# A nanobody against a bacterial helix-turn-helix protein

An isoleucine stands out among the charged and polar side chains of this site on the target, a bacterial HTH cro/C1-type domain-containing protein. It projects from a helix that the binder, a nanobody, meets with all three of its CDR loops.

Target sequence: MEKKKYNRIKIVLAEKDVSQKSLAEHLNVGQVSVSRWCNNDAQPNIDTFYRIAEYLKVSVCELLNDTNN

Starting nanobody: QLQLVESGGGLVQPGGSLRLSCEASGSISSDSITAWYRQAPGKQRELVAWIYDEDDKGYADSVKGRFTISRDNAKNTVYLQMNSLRPEDTAIYYCAAIFERSGTFKIHWGKGTPVTVSS

Every structure and effect described here is computed rather than measured, and reflects how a model judges the predicted interface. Numbering runs sequentially along each chain, not by an antibody scheme. Each variant is made from, and compared with, the best design so far, called the incumbent.

## CDR3 against the target helices

Replacing the binder's Phe105 with Trp gives a variant that is far less likely to bind, by the model. Phe105 lies in a pocket formed by target Lys10, Leu13, Ala14, Gln20 and Cys38, and Trp touches the same residues. The contacts do not explain the loss, though the larger ring may fit less comfortably.

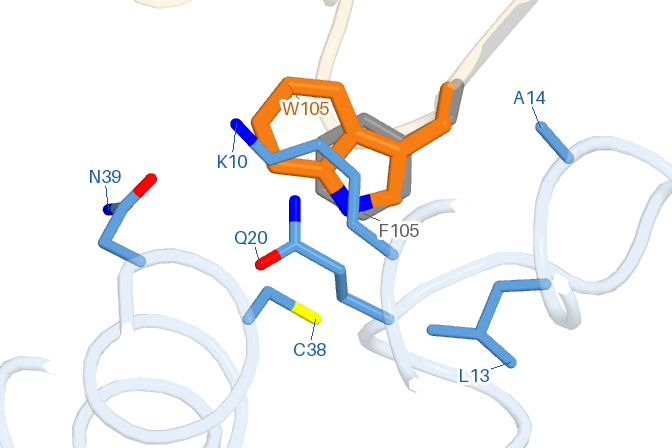
Phe105 to Trp, with the old side chain gray, the new one orange, and target residues including Lys10, Leu13 and Cys38 blue. Only one of the repeated predictions is pictured each time, with dashes for its possible hydrogen bonds; the description keeps to bonds found in a majority of the models.

Next door, Lys106 to Gly underperforms badly in silico. The lysine forms a salt bridge with Asp17 in a target loop, whereas glycine only grazes target Ala14. Binder Thr104 gains a contact with target Ser19, apparently too little to offset the missing charge pair.

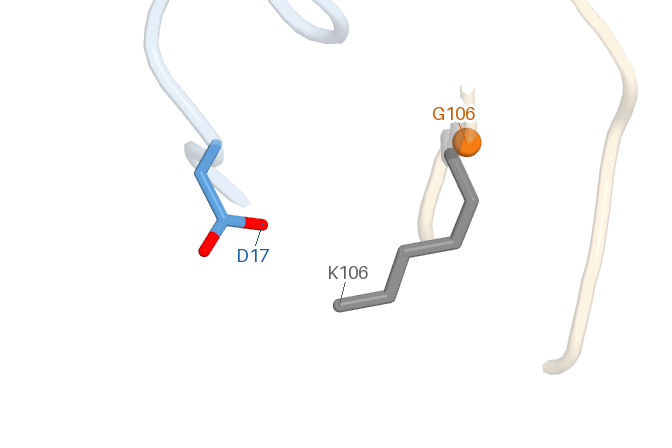
Lys106 to Gly beside target Asp17.

## CDR2 and the target's loops

With Tyr52 to Arg, the nanobody is much less likely to bind, by the model. The tyrosine rests against target Lys5 and hydrogen-bonds to Asn65 and the backbone of Asn7. The variant cannot be placed reliably, perhaps because a positive side chain is a poor substitute for a ring near target Lys5 and Arg8.

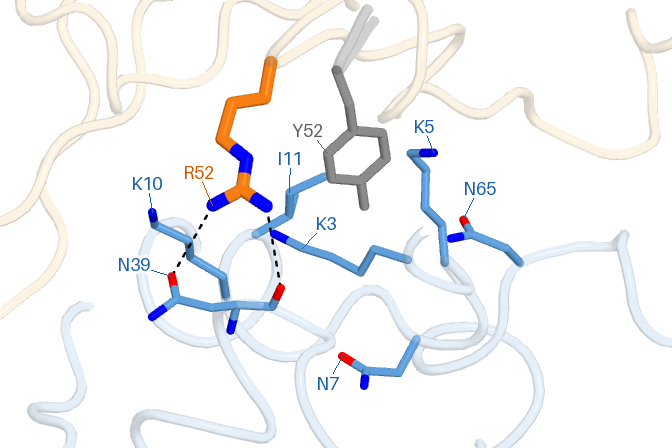
Tyr52 to Arg among target Lys5, Asn7 and Asn65.

## CDR3 from tip to base

Glu100 to Gln falls far below the incumbent in silico. Glu100 hydrogen-bonds to target Gln20, and the variant has no dependable pose to compare. Glutamine can also form hydrogen bonds, so the lost charge may be what matters in this setting.

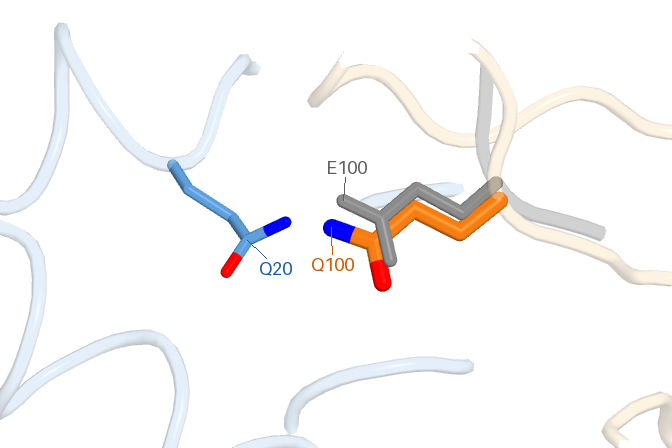
Glu100 to Gln near target Gln20, overlaid on the earlier design's pose.

Gly103 to Asp outperforms the starting design in silico and becomes the incumbent. The backbone-to-backbone hydrogen bond with target Gln20 persists, another bond to that residue disappears, and binder Thr104 settles against target Ser19. These contacts do not clearly explain the gain, although a carboxylate may suit nearby target Lys21.

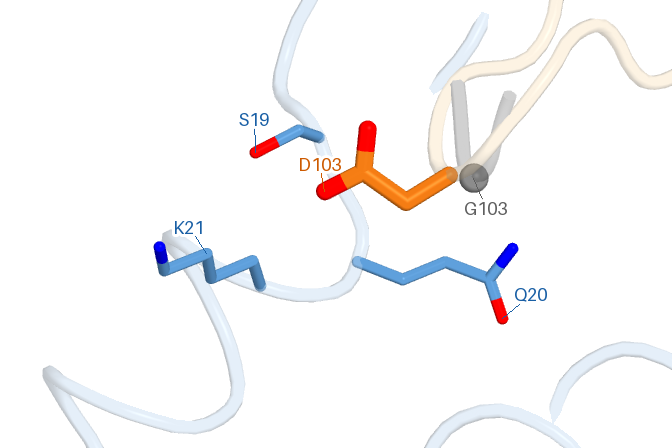
Gly103 to Asp beside target Ser19, Gln20 and Lys21.

Lys106 to Tyr makes binding far less likely, by the model. No trustworthy pose emerges, and a neutral ring cannot reproduce the salt bridge to target Asp17. Taken with the glycine variant, this suggests that the position needs positive charge more than bulk.

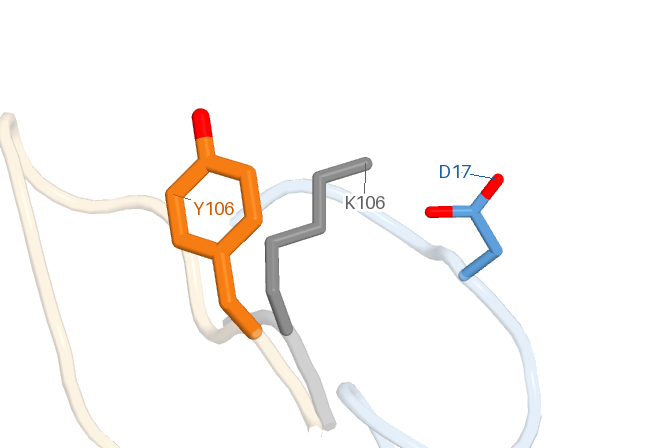
Lys106 to Tyr near target Asp17, overlaid on the earlier design's pose.

At the base of CDR3, Ile98 to Gly underperforms severely in silico. Ile98 leans on target Ile11, the isoleucine of the site, and without it the nanobody's placement becomes uncertain. Glycine removes a hydrophobic partner and may also loosen the loop.

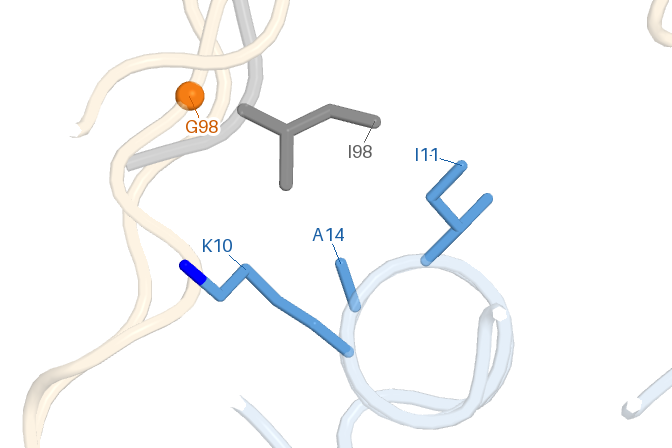
Ile98 to Gly near target Lys10, Ile11 and Ala14, overlaid on the earlier design's pose.

## The CDR2 aromatics and surrounding loops

Tyr52 to Trp is more likely to bind, by the model, and joins Asp103 in the incumbent. The tyrosine's hydrogen bonds give way to packing against target Lys5, Arg8 and Asn65. Elsewhere, binder Ile98 gains contact with target Lys10, while framework Lys64 loses its packing against target Asp66. The broad indole plausibly makes a good surface for long lysine and arginine side chains.

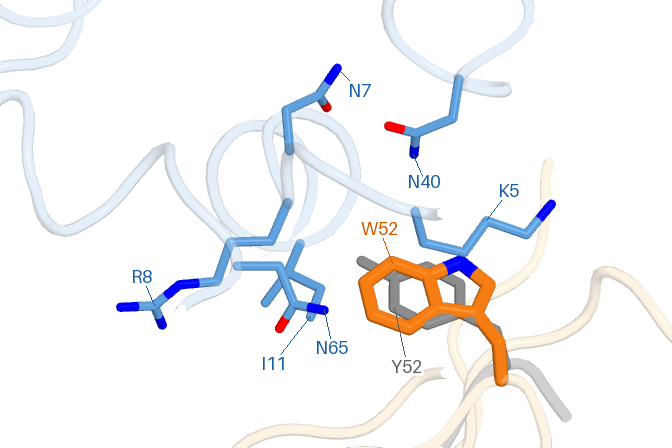
Tyr52 to Trp among target Lys5, Arg8 and Asn65.

In CDR1, Ile28 to Leu performs about level with the incumbent in silico and is not kept. Neither side chain makes lasting contact with the target.

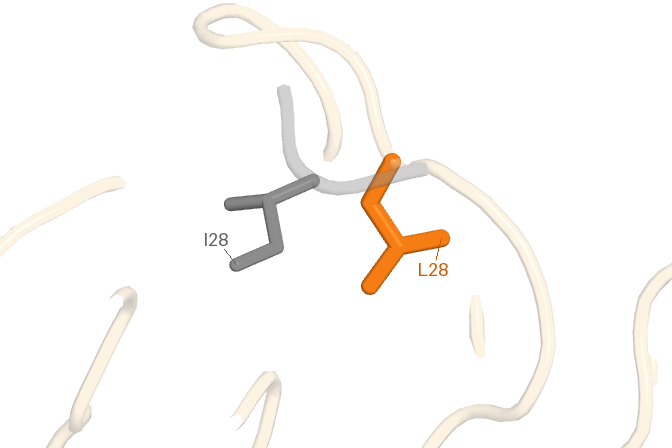
Ile28 to Leu, with no target residue close enough to draw.

A variant combining Trp50 to Tyr, Trp52 to Tyr, Asp53 to Lys and Phe105 to Ser is far less likely to bind, by the model. In the incumbent, Trp50 covers target Arg8 and Ile11 and hydrogen-bonds to Asn65, Trp52 packs alongside, and Phe105 fills its pocket. Binder Asp53 has no regular partner. The variant finds no reliable pose. Shrinking several aromatic side chains is a likely cause, but no single replacement can be blamed.

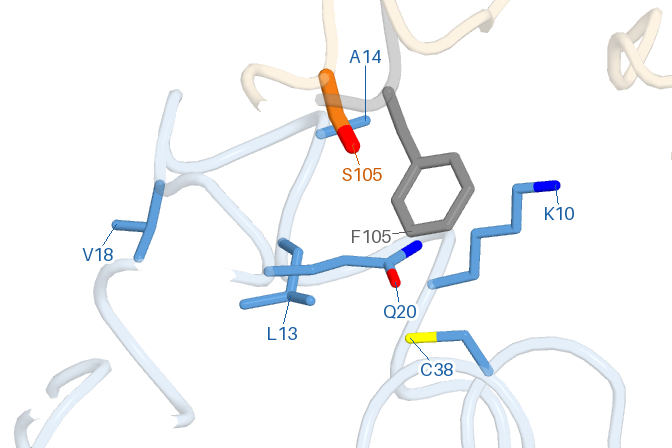
Phe105 to Ser among target Lys10, Leu13, Ala14 and Cys38.

Together, Trp52 to Arg, Asp55 to Gln, Tyr59 to Ser and Ile107 to Trp underperform by a wide margin in silico. Beforehand, Asp55 brushes target Lys4, Tyr59 rests on target Asn69, and CDR3's Ile107 lies against target Ala14 and Glu15. The new arrangement is too uncertain to read. Arg52 has already fared poorly alone, though the other replacements may contribute.

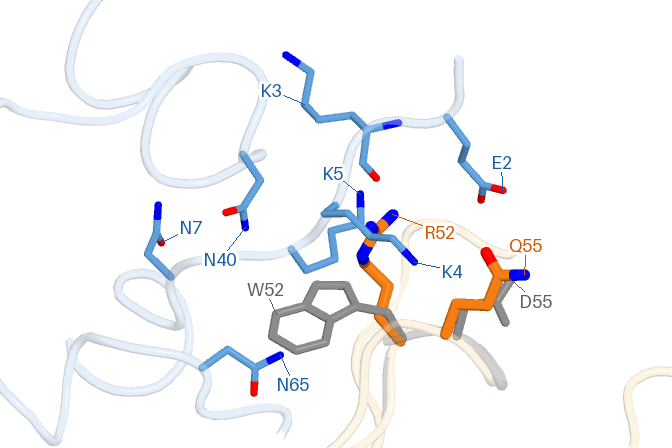
Trp52 to Arg and Asp55 to Gln near target Lys4, Lys5 and Asn65, overlaid on the earlier design's pose.

Combining Asp31 to Trp, Trp50 to Gln, Trp52 to Gln and Asp55 to Asn leaves the nanobody much less likely to bind, by the model. Gln50 retains target Ile11 and Asn65 but loses Arg8, and Gln52 only skims target Lys5 and Lys10. Binder positions 31 and 55 make at most faint contact before and after. Nearby contacts rearrange, including a new salt bridge from binder Asp56 to target Lys5, but these seem unable to make up for the lost aromatic packing.

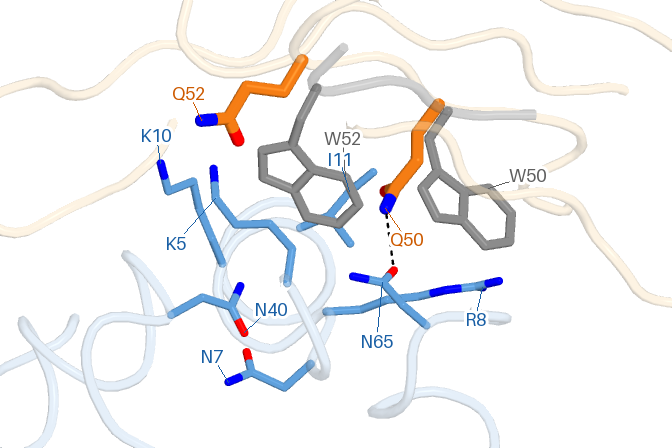
Trp50 to Gln and Trp52 to Gln facing target Lys5, Arg8, Ile11 and Asn65.

Asp53 to Asn is about as likely to bind as the incumbent, by the model, and is set aside. Neither residue engages the target steadily, so this CDR2 charge appears dispensable.

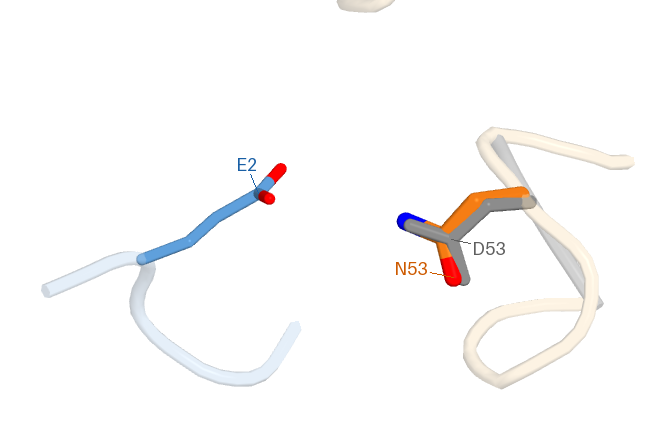
Asp53 to Asn with target Glu2.

## The pocket beside target Cys38

Phe105 to Asp sharply underperforms in silico. The aspartate forms a salt bridge with target Lys10, hydrogen-bonds to Gln20 and still touches Ala14, but it abandons Leu13 and Cys38. Binder Glu100 and Asp103 also lose their bonds to target Gln20, and Thr104 leaves target Ser19. The phenyl ring probably both fills the pocket and positions the surrounding loop.

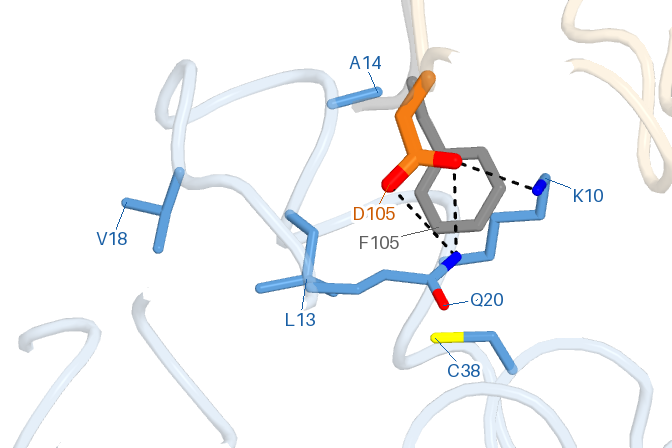
Phe105 to Asp among target Lys10, Leu13, Gln20 and Cys38.

## The target's termini and the rim of the site

The set of Ile33 to Thr, Asp55 to Tyr, Asp56 to Glu and Ile98 to Leu makes binding less likely, by the model. Tyr55 reaches target Glu2, Glu56 keeps a backbone bond to target Lys5 while adding contact with Lys4, and Leu98 adds target Ala14. In CDR1, however, Thr33 scarcely reaches target Lys10 and Ile11, which Ile33 covers. That hydrophobic loss may outweigh the additions, though no variant isolates it.

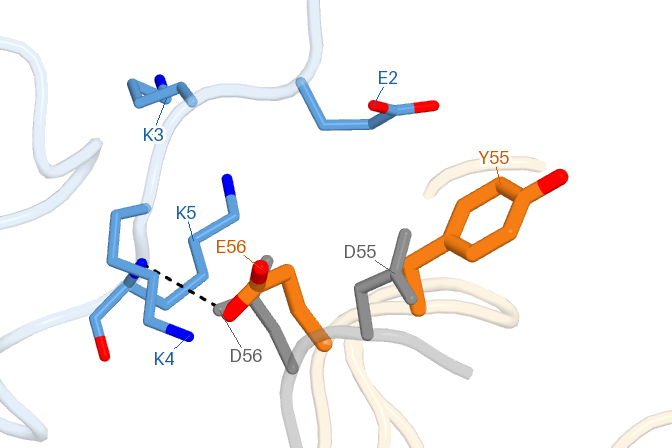
Asp55 to Tyr and Asp56 to Glu along target Glu2 through Lys5.

A variant carrying Glu54 to Asp, Asp56 to Gln, Glu100 to Gln and Thr104 to Arg outperforms the incumbent in silico, and all four replacements are kept. Where Glu54 has no steady partner, Asp54 forms a salt bridge with target Lys5, despite the like charge of target Glu2 nearby. Gln56 preserves the bond to the target's Lys5 backbone and adds bonds to Glu2 and the Lys3 backbone.

In CDR3, Arg104 stays against target Ser19 and engages Asp17 through both a salt bridge and a bond to its backbone. Gln100 loses the hydrogen bond to target Gln20. Because that replacement fares badly alone in the starting design, the others may be compensating for it, but their shares cannot be separated.

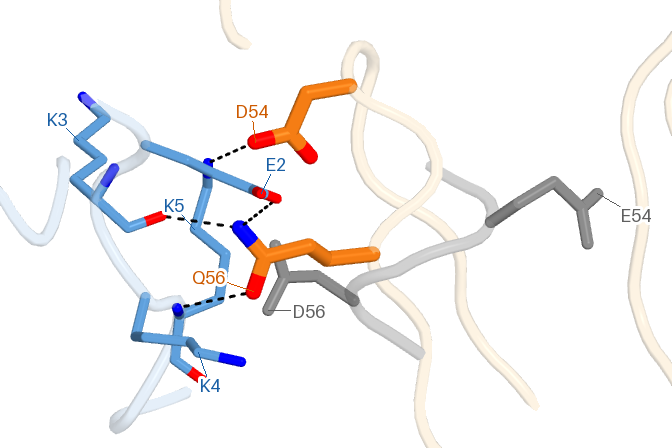
Glu54 to Asp and Asp56 to Gln along target Glu2 through Lys5.

Lys57 to Pro, in CDR2, underperforms in silico. The backbone hydrogen bond to target Asn69 disappears, as do the contacts of binder Trp52 with target Asn65 and binder Ile98 with target Lys10. Proline lacks an amide hydrogen and restricts the backbone, which may shift the loop.

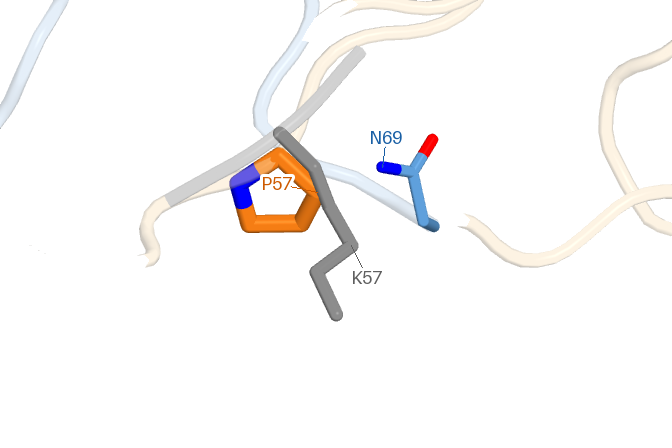
Lys57 to Pro beside target Asn69.

## The interface as a whole

The best design carries Tyr52 to Trp, Glu54 to Asp, Asp56 to Gln, Glu100 to Gln, Gly103 to Asp and Thr104 to Arg. By the model, it is far more likely to bind than the starting nanobody, and its interface is predicted with confidence.

Final nanobody: QLQLVESGGGLVQPGGSLRLSCEASGSISSDSITAWYRQAPGKQRELVAWIWDDDQKGYADSVKGRFTISRDNAKNTVYLQMNSLRPEDTAIYYCAAIFQRSDRFKIHWGKGTPVTVSS

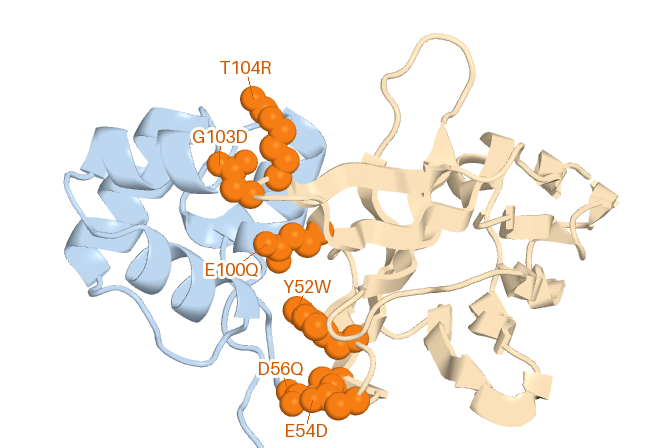
The final complex, with the target pale blue, the binder pale orange, and side chains that differ from the start as orange spheres.

The predictions favor a hydrophobic center, with binder Ile33 and Ile98 over target Lys10 and Ile11, Phe105 in the pocket by target Leu13 and Cys38, and tryptophans at 50 and 52 against target Lys5, Arg8 and Asn65. At the rim they favor polar partners: Lys106 for target Asp17, Asp103 near target Gln20 and Lys21, and, on evidence from a combined variant only, Arg104 toward Asp17 with Asp54 and Gln56 along the target's N-terminus.

They disfavor a larger or acidic residue at binder position 105, arginine at 52, glycine at 98, proline at 57, loss of the positive charge at 106, and glutamine at 100 on its own. Conservative replacements at 28 and 53 make little predicted difference.